This target is a response regulator from Nitrososphaerota archaeon, a member of a family of signalling proteins typically switched by phosphorylation of an aspartate. The structures and the outcomes here are all computed, not measured.

Target sequence: MEENGSLKTMIVDDEEDNLSLYKDYLSSKGHQVTSSLTANNIMDEYENTHPDITIIDYKLPGKDGIDAAIELLTKYPSAPILFVTAYDNLNKEILRNHIFENKHIDILLKPVKLIKIETCMFNLVYKDKDSIIPHLRN

Starting design: EDRRIRRARIRIRAIRRFFRRIRRRIKRNPPMSRPFSSVPDYFEEKLDEFEEKIDEGEVDEEELDELMDYLLFFNFYVRRERRREEEEDDD

Backbone model:
């Protein structure tokens, strides 16, 4: 059983300052981070980097985060995906689309602390490995 | 310890650069909300206090993480205020 301290993380957010802060924080915790301002090439980037977790903003110029997630899950149904978004109605859109049923996805509503993002990353990647995550449940 | 101090200086300089970009953005298109008027001076004070601690050999990574959270939240609220202004313009 491998330790769950370092994750390959792909982040898509259209705000450069957000990406810089996410990348600095997650890199400081030992994660390997790649980032993009758009989801337009999400599949190519996913296949080139093979991330453990993909973090996507819902509202993006061009290909939006829902469409990007659908594309990923169509080919990689087990891909962990974390939405970090300002849109509070994303829950309804996800529940309406059956492709998201029984998938490793979660939604965090901005603004959200960086530690919460990292905690959700671990939960999504190690969902059935409670021996590692229970330390964070309190 | 020297590696932790060096890393902390790199990170605080990055945080200060990001903050200054946000501050310039606010100056060009100021939000109408009152809470944003005092935040830049407060944040500069906190960055200065953190750098003083680094100069004394103190590195508190939790405090650095909190400064990053603060900047992330500040940027979020600045962007949200801009979206409200766009809605008032009625395209």
């Amino acid at each position: 059983m491998e330790e769950n301290g370092s994750l390959k993380t792909m982040i898509v957010d259209d705000e450069e300052d957000n990406l810089s802060l996410y990348k600095d924080y997650l890199s400081s915790k030992g994660h390997q981070v790649t980032s993009s301002l758009t989801a337009n090439n999400i599949m190519d980037e996913y296949e080139n980097t093979h991330p453990d977790i993909t973090i996507i903003d819902y509202k993006l110029p061009g290909k939006d985060g829902i469409d990007a997630a659908i594309e990923l899950l169509t080919k990689y149904p087990s891909a962990p995906i974390l939405f970090v978004t300002a849109y509070d109605n994303l829950n309804k859109e996800i529940l309406r689309n059956h492709i998201f049923e029984n998938k490793h996805i979660d939604i965090l509503l901005k603004p959200v602390k960086l530690i919460k993002i990292e905690t959700c990353m671990f939960n999504l990647v190690y969902k059935d490995k409670d021996s590692i995550i229970p330390h964070l449940r309190n | 310890e020297d590696r932790r101090i060096r890393r902390a200086r790199i990170r605080i300089r990055a945080i200060r650069r990001f903050f200054r970009r946000i501050r310039r953005r606010i100056k060009r298109n100021p939000p109408m909300s009152r809470p944003f008027s005092s935040v830049p001076d407060y944040f500069e004070e906190k960055l200065d206090e953190f750098e003083e601690k680094i100069d004394e050999g103190e590195v508190d990574e939790e405090e650095l993480d909190e400064l990053m959270d603060y900047l992330l939240f500040f940027n979020f609220y600045v962007r949200r205020e801009r979206r409200r202004e766009e809605e008032e313009d009625d395209d």

The starting design is a three-helix minibinder, modelled with helices 1 and 3 against the target and helix 2 away from it. Its site has a target helix running from Asp17 to Lys29, flanked by loops that carry Asp14, Glu15, Ala86, Tyr87 and Lys110 to Lys113, with Leu114 alongside. Binder helix 1 brings arginines: Arg11 pairs with target Asp24, Arg21 with Asp17, and Arg25 with Glu15 and Asp17. Binder helix 3 brings mostly greasy side chains: Met68 and Leu72 lie against target Leu21 and Leu114, while Phe73, Phe76 and Tyr77 cover the loop around Pro111. Among them, binder Asp69 hydrogen-bonds to the backbone of target Leu114.

## Variant 1: Tyr77Phe

Problem: Binder Tyr77, on helix 3, rests on target Pro111. Tyr77Phe removes the hydroxyl and keeps the ring. Does the hydroxyl matter?

Solution: Computed binding stays about level, and the starting design remains the running best. Phe77 still rests on Pro111. The ring probably supplies what this contact needs, since the hydroxyl had no recorded partner on the target.

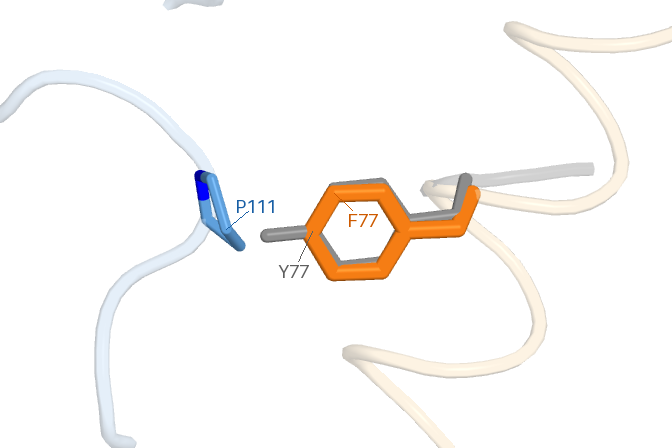
Close-up of Tyr77Phe beside target Pro111, with the old side chain gray, the new one orange and the target's residue blue. Only one of the repeated predictions is pictured each time, with dashes for its possible hydrogen bonds; the text counts only contacts that most of the models share.

## Variant 2: Ala14Arg

Problem: Binder Ala14, on helix 1, has no steady contact with the target. Ala14Arg puts a long, positive side chain there. What can it reach?

Solution: Computed binding goes up, and Ala14Arg is carried forward. Arg14 forms a salt bridge with target Asp24. Opposite charges meeting where there was no contact before is the likely reason.

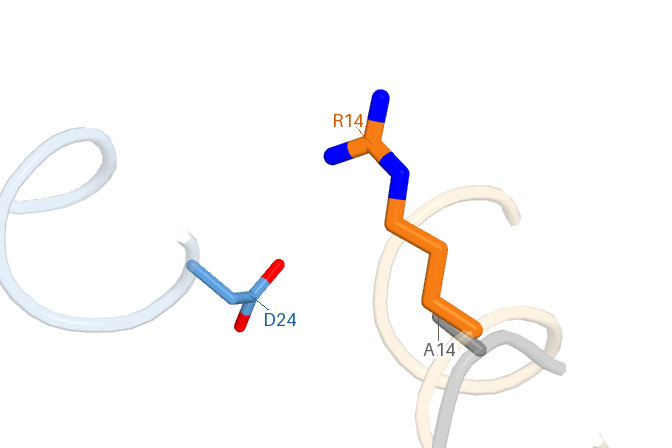
Close-up of Ala14Arg and target Asp24.

## Variant 3: Phe76His

Problem: Binder Phe76, on helix 3, packs against target Ala86, Lys110 and Pro111. Phe76His keeps an aromatic ring but makes it smaller and more polar. Is any ring enough?

Solution: Down goes computed binding, so Phe76 stays. His76 touches the same three residues, so the contact list alone doesn't explain the drop. Elsewhere, Arg11 loses a hydrogen bond to target Ser28 and Leu71 loses its contact with Leu21. A more polar ring may simply suit this greasy contact less well.

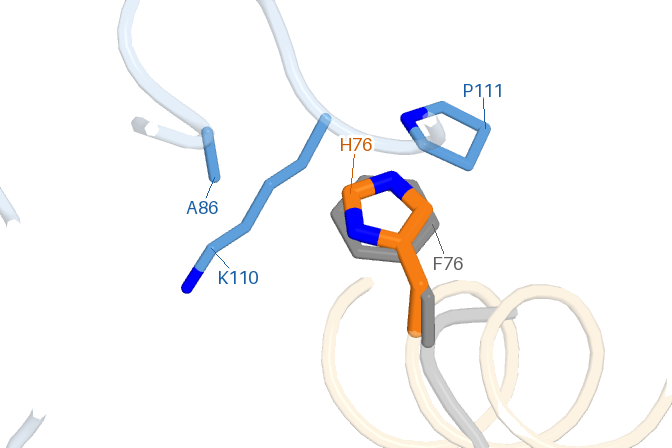
Close-up of Phe76His with target Ala86, Lys110 and Pro111.

## Variant 4: Arg79Lys

Problem: Binder Arg79, on helix 3, packs on target Glu15 and forms a salt bridge with it. Arg79Lys keeps the positive charge on a different head group. Does the swap matter?

Solution: Computed binding is roughly unchanged, and the running best keeps Arg79. Lys79 holds both the packing and the salt bridge, though Arg11 loses its hydrogen bond to Ser28. Positive charge seems to be enough here.

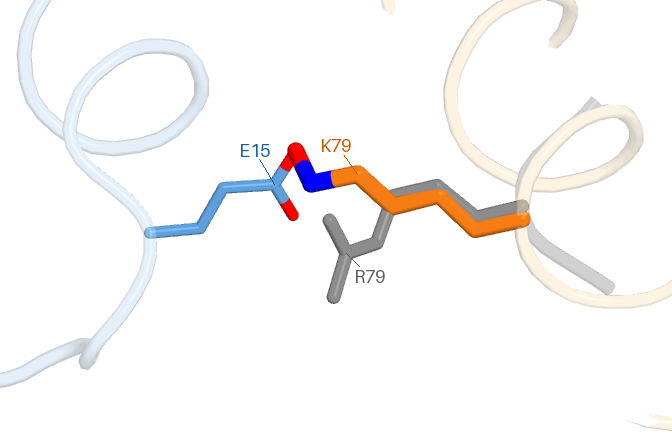
Close-up of Arg79Lys and target Glu15.

## Variant 5: Phe73Glu

Problem: Binder Phe73, on helix 3, lies across target Pro111, Val112 and Lys113. Phe73Glu trades the ring for a shorter, negative side chain. Could a charge near Lys113 make up for the lost surface?

Solution: It does not in this background: computed binding goes down, and Phe73 is retained. Glu73 touches only Pro111, and no salt bridge to Lys113 appears. The lost greasy contact is a plausible reason, but only for this version of the binder.

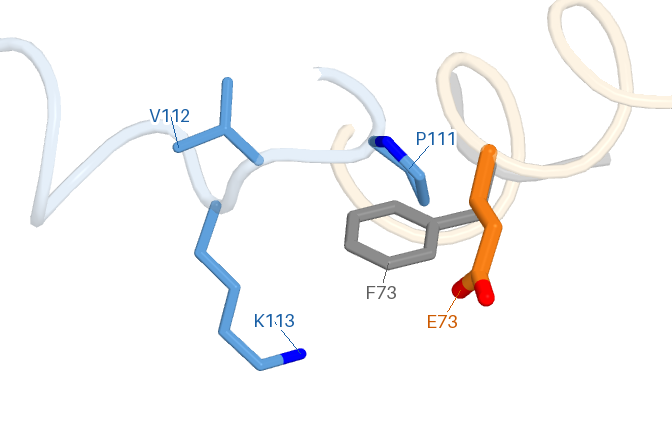
Close-up of Phe73Glu with target Pro111, Val112 and Lys113.

## Variant 6: Asp69Phe

Problem: Binder Asp69, on helix 3, packs on target Lys113, and its side chain hydrogen-bonds to the backbone of Leu114. Asp69Phe offers a large ring instead. Can bulk replace that bond?

Solution: Computed binding falls a long way, and Asp69 stays. The model no longer settles on a trustworthy placement, so no new contacts can be read. Phenylalanine's side chain cannot make the hydrogen bond, and its size may also be a problem.

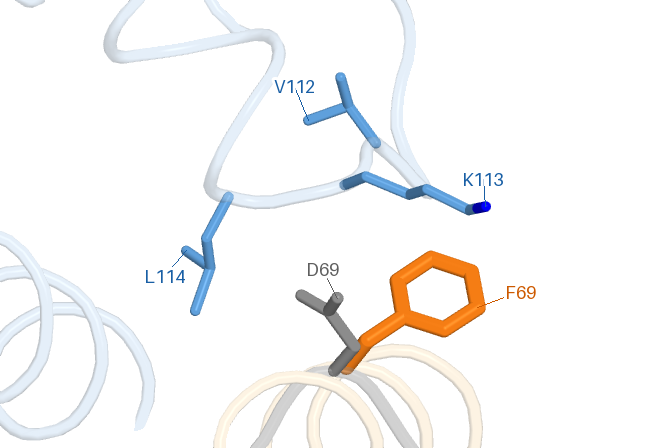
Close-up of Asp69Phe with target Val112, Lys113 and Leu114.

## Variant 7: Phe18Tyr, Phe73Met, Phe76Asp and Arg79Thr

Problem: In the running best, Phe18 on helix 1 touches target Leu21. On helix 3, Phe73 covers Pro111, Val112 and Lys113, Phe76 covers Ala86, Lys110 and Pro111, and Arg79 pairs with Glu15. All four are replaced together. What does the interface keep?

Solution: Computed binding goes down, and none of the four is kept. Tyr18 touches Ser20 and Leu21, and Met73 keeps only Pro111. Asp76 gains a salt bridge with Lys110 and a hydrogen bond to Asn18, while Thr79 hardly reaches Glu15. The new polar links apparently don't repay the lost greasy contact and charge pairing, but the set can't say which replacement costs most.

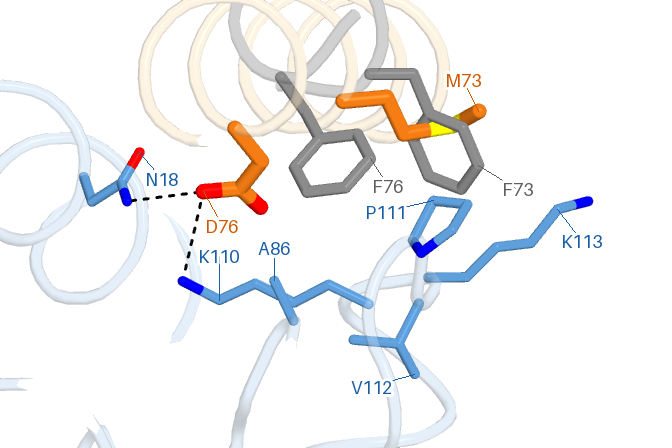
Close-up of Phe76Asp and Phe73Met with target Asn18, Ala86, Lys110, Pro111, Val112 and Lys113.

## Variant 8: Ile22Leu, Met68Ser, Phe73Glu and Asp91Gln

Problem: Ile22, on helix 1, only grazes target Asp17. Met68, on helix 3, packs on Asp24, Tyr25 and Leu114, and Phe73 covers Pro111, Val112 and Lys113. Asp91, in the tail, has no steady contact. What happens when all four are replaced?

Solution: Computed binding goes up, and all four join Ala14Arg in the running best. Ser68 makes only slight contact with Leu21 and Leu114, Glu73 keeps Pro111, and Leu22 and Gln91 have no steady contact. Arg11 and Arg14 now pack on Asp24, though Arg11 loses its salt bridge there, and Asp69 gains packing on Leu114. The contacts don't clearly explain the gain, and no single replacement can be credited.

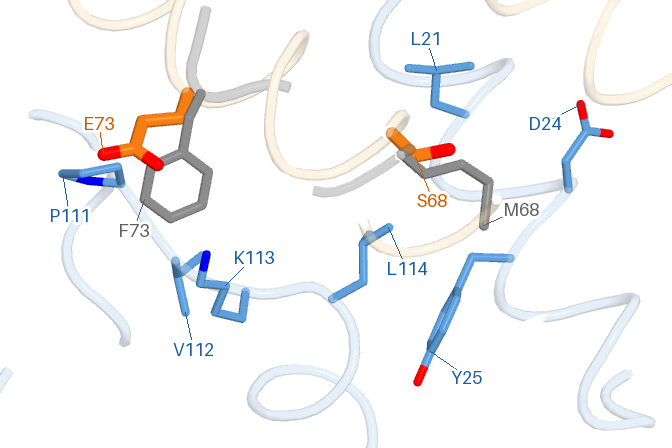
Close-up of Met68Ser and Phe73Glu with target Leu21, Asp24, Tyr25, Pro111, Val112, Lys113 and Leu114.

## Variant 9: Arg11Asn, Arg14Lys, Arg21Lys and Ser68Gly

Problem: On helix 1, Arg11 packs on target Asp24, Arg14 packs on and pairs with Asp24, and Arg21 pairs with Asp17. Ser68, on helix 3, only grazes Leu21 and Leu114. Will shorter or different polar groups hold helix 1 in place?

Solution: Computed binding goes down, and the running best is unchanged. The binder shifts on the target. Lys14 now pairs with Asp17, Lys21 has no steady contact, Asn11 makes only marginal contact, and Gly68 is much as Ser68 was. Phe18 loses Asp17 and Leu21, and Arg25 loses its salt bridge with Asp17. Weaker anchoring by helix 1 is a reasonable inference, shared among the replacements.

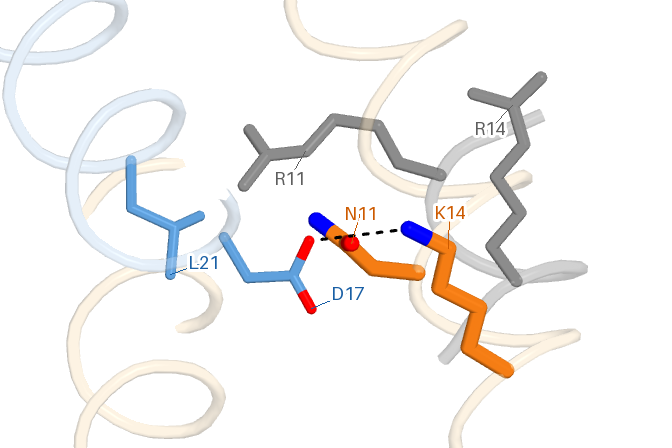
Close-up of Arg14Lys and Arg11Asn with target Asp17 and Leu21, the old binder laid onto the new pose.

## Variant 10: Asp65Asn

Problem: Binder Asp65, on helix 3, packs on target Tyr25 and forms a salt bridge with Lys29. Asp65Asn removes the charge at nearly the same size. How much does the salt bridge contribute?

Solution: Little, by this prediction: computed binding is about the same, and Asp65 stays in the running best. Asn65 still packs on Tyr25 but loses the link to Lys29. That salt bridge may add little at this spot.

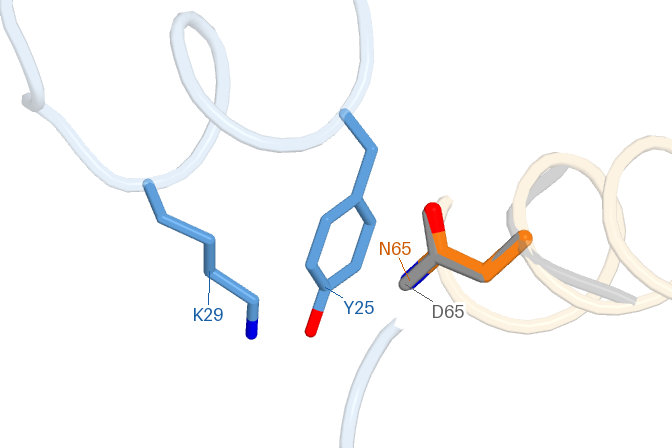
Close-up of Asp65Asn with target Tyr25 and Lys29.

## Variant 11: Leu72Ala

Problem: Binder Leu72, on helix 3, packs against target Asn18, Leu21, Tyr22 and Leu114. Leu72Ala keeps the greasy character but cuts the side chain short. Is that enough?

Solution: Computed binding drops sharply, and Leu72 is kept. Ala72 hardly meets Leu21, and Asn75 also loses its hydrogen bond to Asn18. The likely reason is that alanine is too small to fill the space leucine occupied.

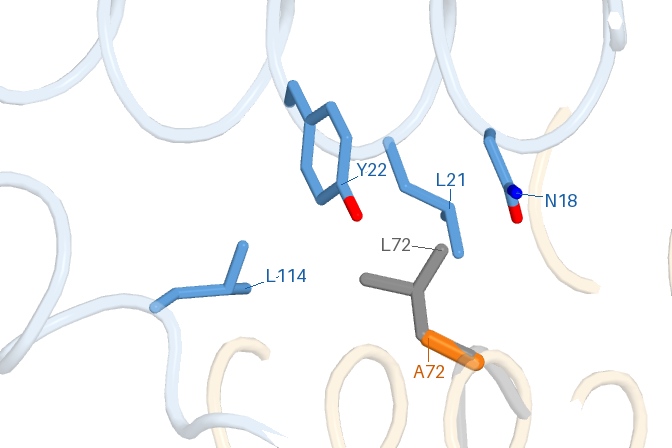
Close-up of Leu72Ala with target Asn18, Leu21, Tyr22 and Leu114.

## Variant 12: Arg11Lys, Ser68Asn, Asn75Leu and Arg83Tyr

Problem: Arg11 packs on target Asp24, and Ser68 grazes Leu21 and Leu114. Further along helix 3, Asn75 hydrogen-bonds to Glu15 and Asn18, and Arg83 packs on Tyr87. Can a new set of side chains do as well?

Solution: Computed binding goes down, and none is adopted. Lys11 pairs with Asp24, and Asn68 hydrogen-bonds to it. Against that, Leu75 packs on Asp17 without the old hydrogen bonds, Tyr83 has no steady contact, and Arg21 loses its salt bridge with Asp17. Putting a greasy side chain among polar and acidic groups may hurt, but the replacements came together.

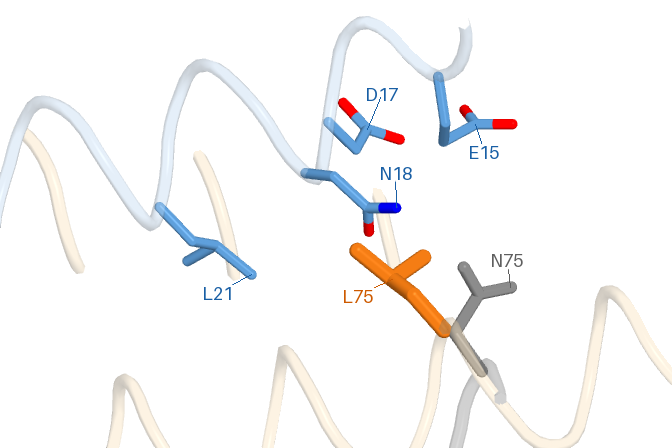
Close-up of Asn75Leu with target Glu15, Asp17, Asn18 and Leu21.

## Variant 13: Arg14Gln, Ser68Thr, Glu73Trp and Phe76Leu

Problem: Arg14 pairs with target Asp24, Ser68 grazes Leu21 and Leu114, Glu73 touches Pro111, and Phe76 packs on Ala86, Lys110 and Pro111. This variant removes a charge, enlarges two side chains and swaps a ring for leucine. Does the binder keep its place?

Solution: Computed binding falls far, and the running best stands. The predicted placement is too uncertain for new contacts to be read. Loss of the charge at 14 and the ring at 76 may contribute, but nothing here separates the four.

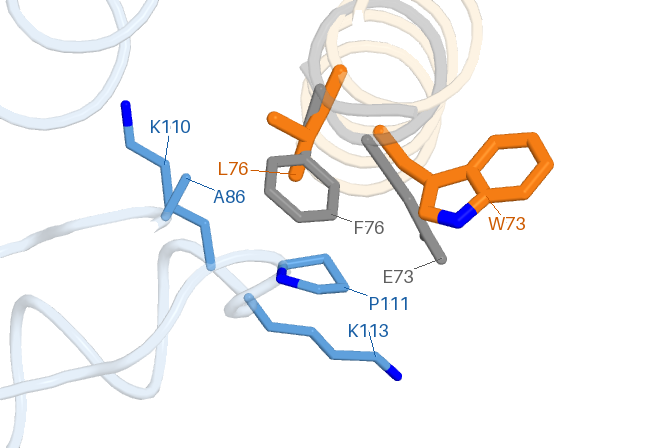
Close-up of Phe76Leu and Glu73Trp with target Ala86, Lys110, Pro111 and Lys113.

## Variant 14: Ile12Leu, Phe50Leu, Glu73Phe and Arg83Glu

Problem: Ile12 on helix 1 and Phe50 on helix 2 have no steady contact with the target. Glu73 touches Pro111, and Arg83 packs on Tyr87. What does replacing all four do?

Solution: Computed binding holds about level, and the running best is kept. Phe73 spreads again over Pro111, Val112 and Lys113, and Glu83 hydrogen-bonds to Tyr87, while Asn75 loses its bond to Asn18. Gains and losses may cancel, but the set cannot show it.

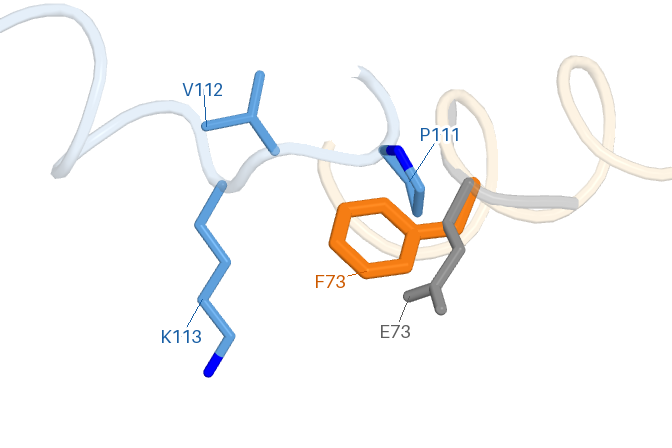
Close-up of Glu73Phe with target Pro111, Val112 and Lys113.

## Variant 15: Arg25Phe

Problem: Binder Arg25, on helix 1, forms a salt bridge with target Asp17. Arg25Phe replaces the charge with a greasy ring. Is this arginine essential?

Solution: Apparently not: computed binding is about the same, and Arg25 stays in the running best. Phe25 has no steady contact, Leu71 gains packing on Leu21, and Arg79 loses its packing on Glu15. Arg21 also pairs with Asp17, which may make Arg25 partly redundant.

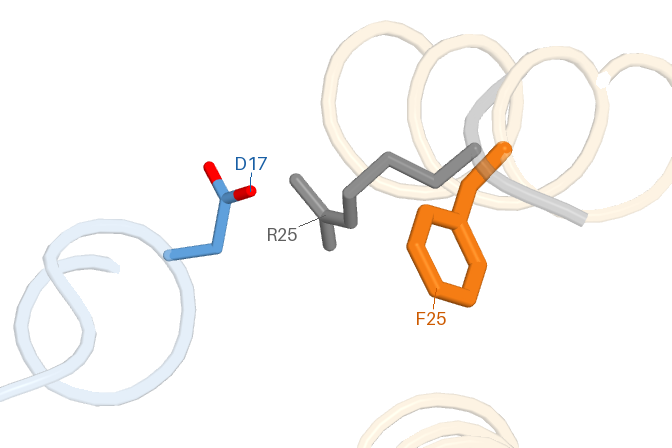
Close-up of Arg25Phe and target Asp17.

## Variant 16: Glu73Phe

Problem: Glu73 touches target Pro111. Glu73Phe, now on its own, restores the starting design's residue. Does the wider contact pay off in this background?

Solution: Computed binding barely moves, and Glu73 remains. Phe73 does regain Val112 and Lys113 beside Pro111. Extra contact at this edge seems to add little here, unlike in the earlier background, and the contacts don't explain that difference.

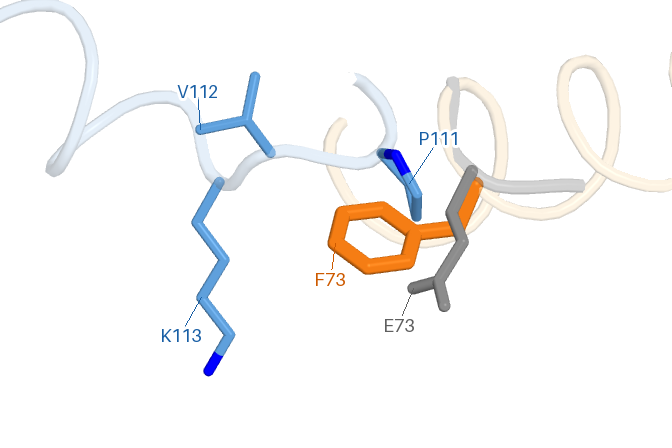
Close-up of Glu73Phe alone with target Pro111, Val112 and Lys113.

## Variant 17: Leu72Glu

Problem: Leu72 packs on target Asn18, Leu21, Tyr22 and Leu114. Leu72Glu has more length than alanine but carries a negative charge. Does length rescue the position?

Solution: Computed binding again falls far, and Leu72 stays. No reliable placement emerges from the model. A charge is probably costly to bury against Leu21 and Leu114, so this position appears to need both size and greasiness.

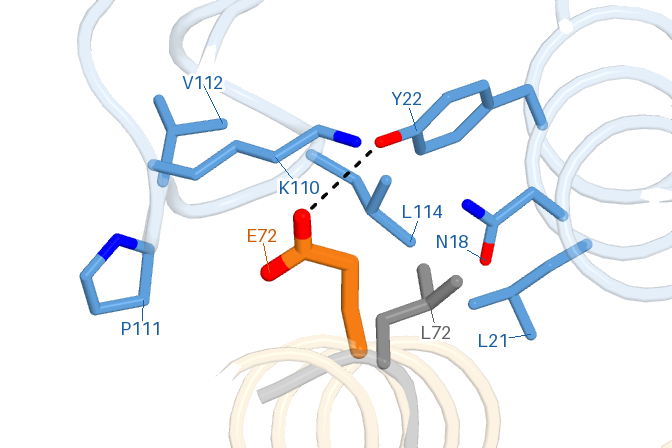
Close-up of Leu72Glu with target Asn18, Leu21, Tyr22, Lys110, Pro111, Val112 and Leu114.

## Variant 18: Asp69Val

Problem: Asp69 packs on target Lys113 and Leu114, and its side chain hydrogen-bonds to the backbone of Leu114. Asp69Val is compact but cannot make that bond. Which matters more, the packing or the bond?

Solution: Computed binding drops steeply, and Asp69 is retained. Val69 still packs on Lys113 and Leu114, but the hydrogen bond is gone. Its loss is the likeliest reason, and it fits the fall seen with Asp69Phe.

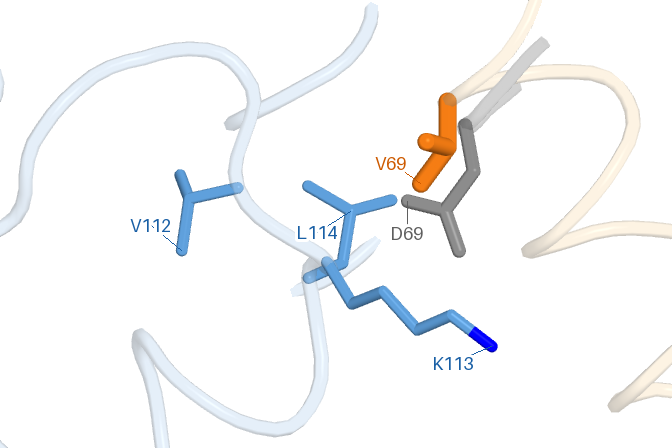
Close-up of Asp69Val with target Val112, Lys113 and Leu114.

## The overall best

The overall best is the running best set by variant 8. It carries Ala14Arg, Ile22Leu, Met68Ser, Phe73Glu and Asp91Gln, and its computed binding is far above the starting design's.

Final design: EDRRIRRARIRIRRIRRFFRRLRRRIKRNPPMSRPFSSVPDYFEEKLDEFEEKIDEGEVDEEELDELSDYLLEFNFYVRRERRREEEEDDQ

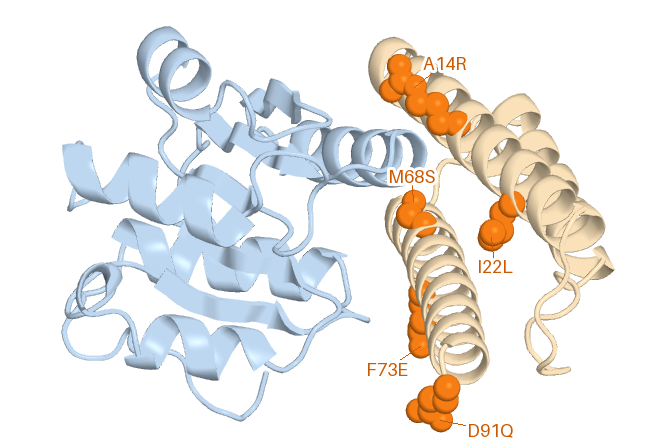
The whole final complex, with the target pale blue, the binder pale orange and the side chains that differ from the start shown as orange spheres.

## What this target wants from a binder

The predictions favor a binder whose third helix fits a greasy side chain of leucine's size against target Leu21, Tyr22 and Leu114. Position 72 does this, and neither a small nor a charged residue replaces it. Beside it, position 69 should keep an aspartate that can hydrogen-bond to the backbone of Leu114, since packing alone does not suffice.

Around Pro111, an aromatic ring serves well. Position 77 accepts Phe or Tyr, while position 76 favors Phe over the more polar His; Asp and Leu there appeared only in losing sets. Position 73 depends on its background, with Glu and Phe about equal in the final one.

Helix 1 should present positive charge to the target's acidic patch. Arg14, facing Asp24, has the clearest support. Arg11 and Arg21 are worth keeping, though their replacements were tried only in groups. Single changes suggest that Arg25 is dispensable, that Lys can stand in for Arg79, and that Asp65 can lose its charge.

The advice is to avoid shrinking or charging position 72, removing the hydrogen-bonding side chain at 69, or stripping several helix 1 arginines at once. Ser68 belongs to the best design, but its own share of the gain remains unresolved, as does the cost of replacing Asn75.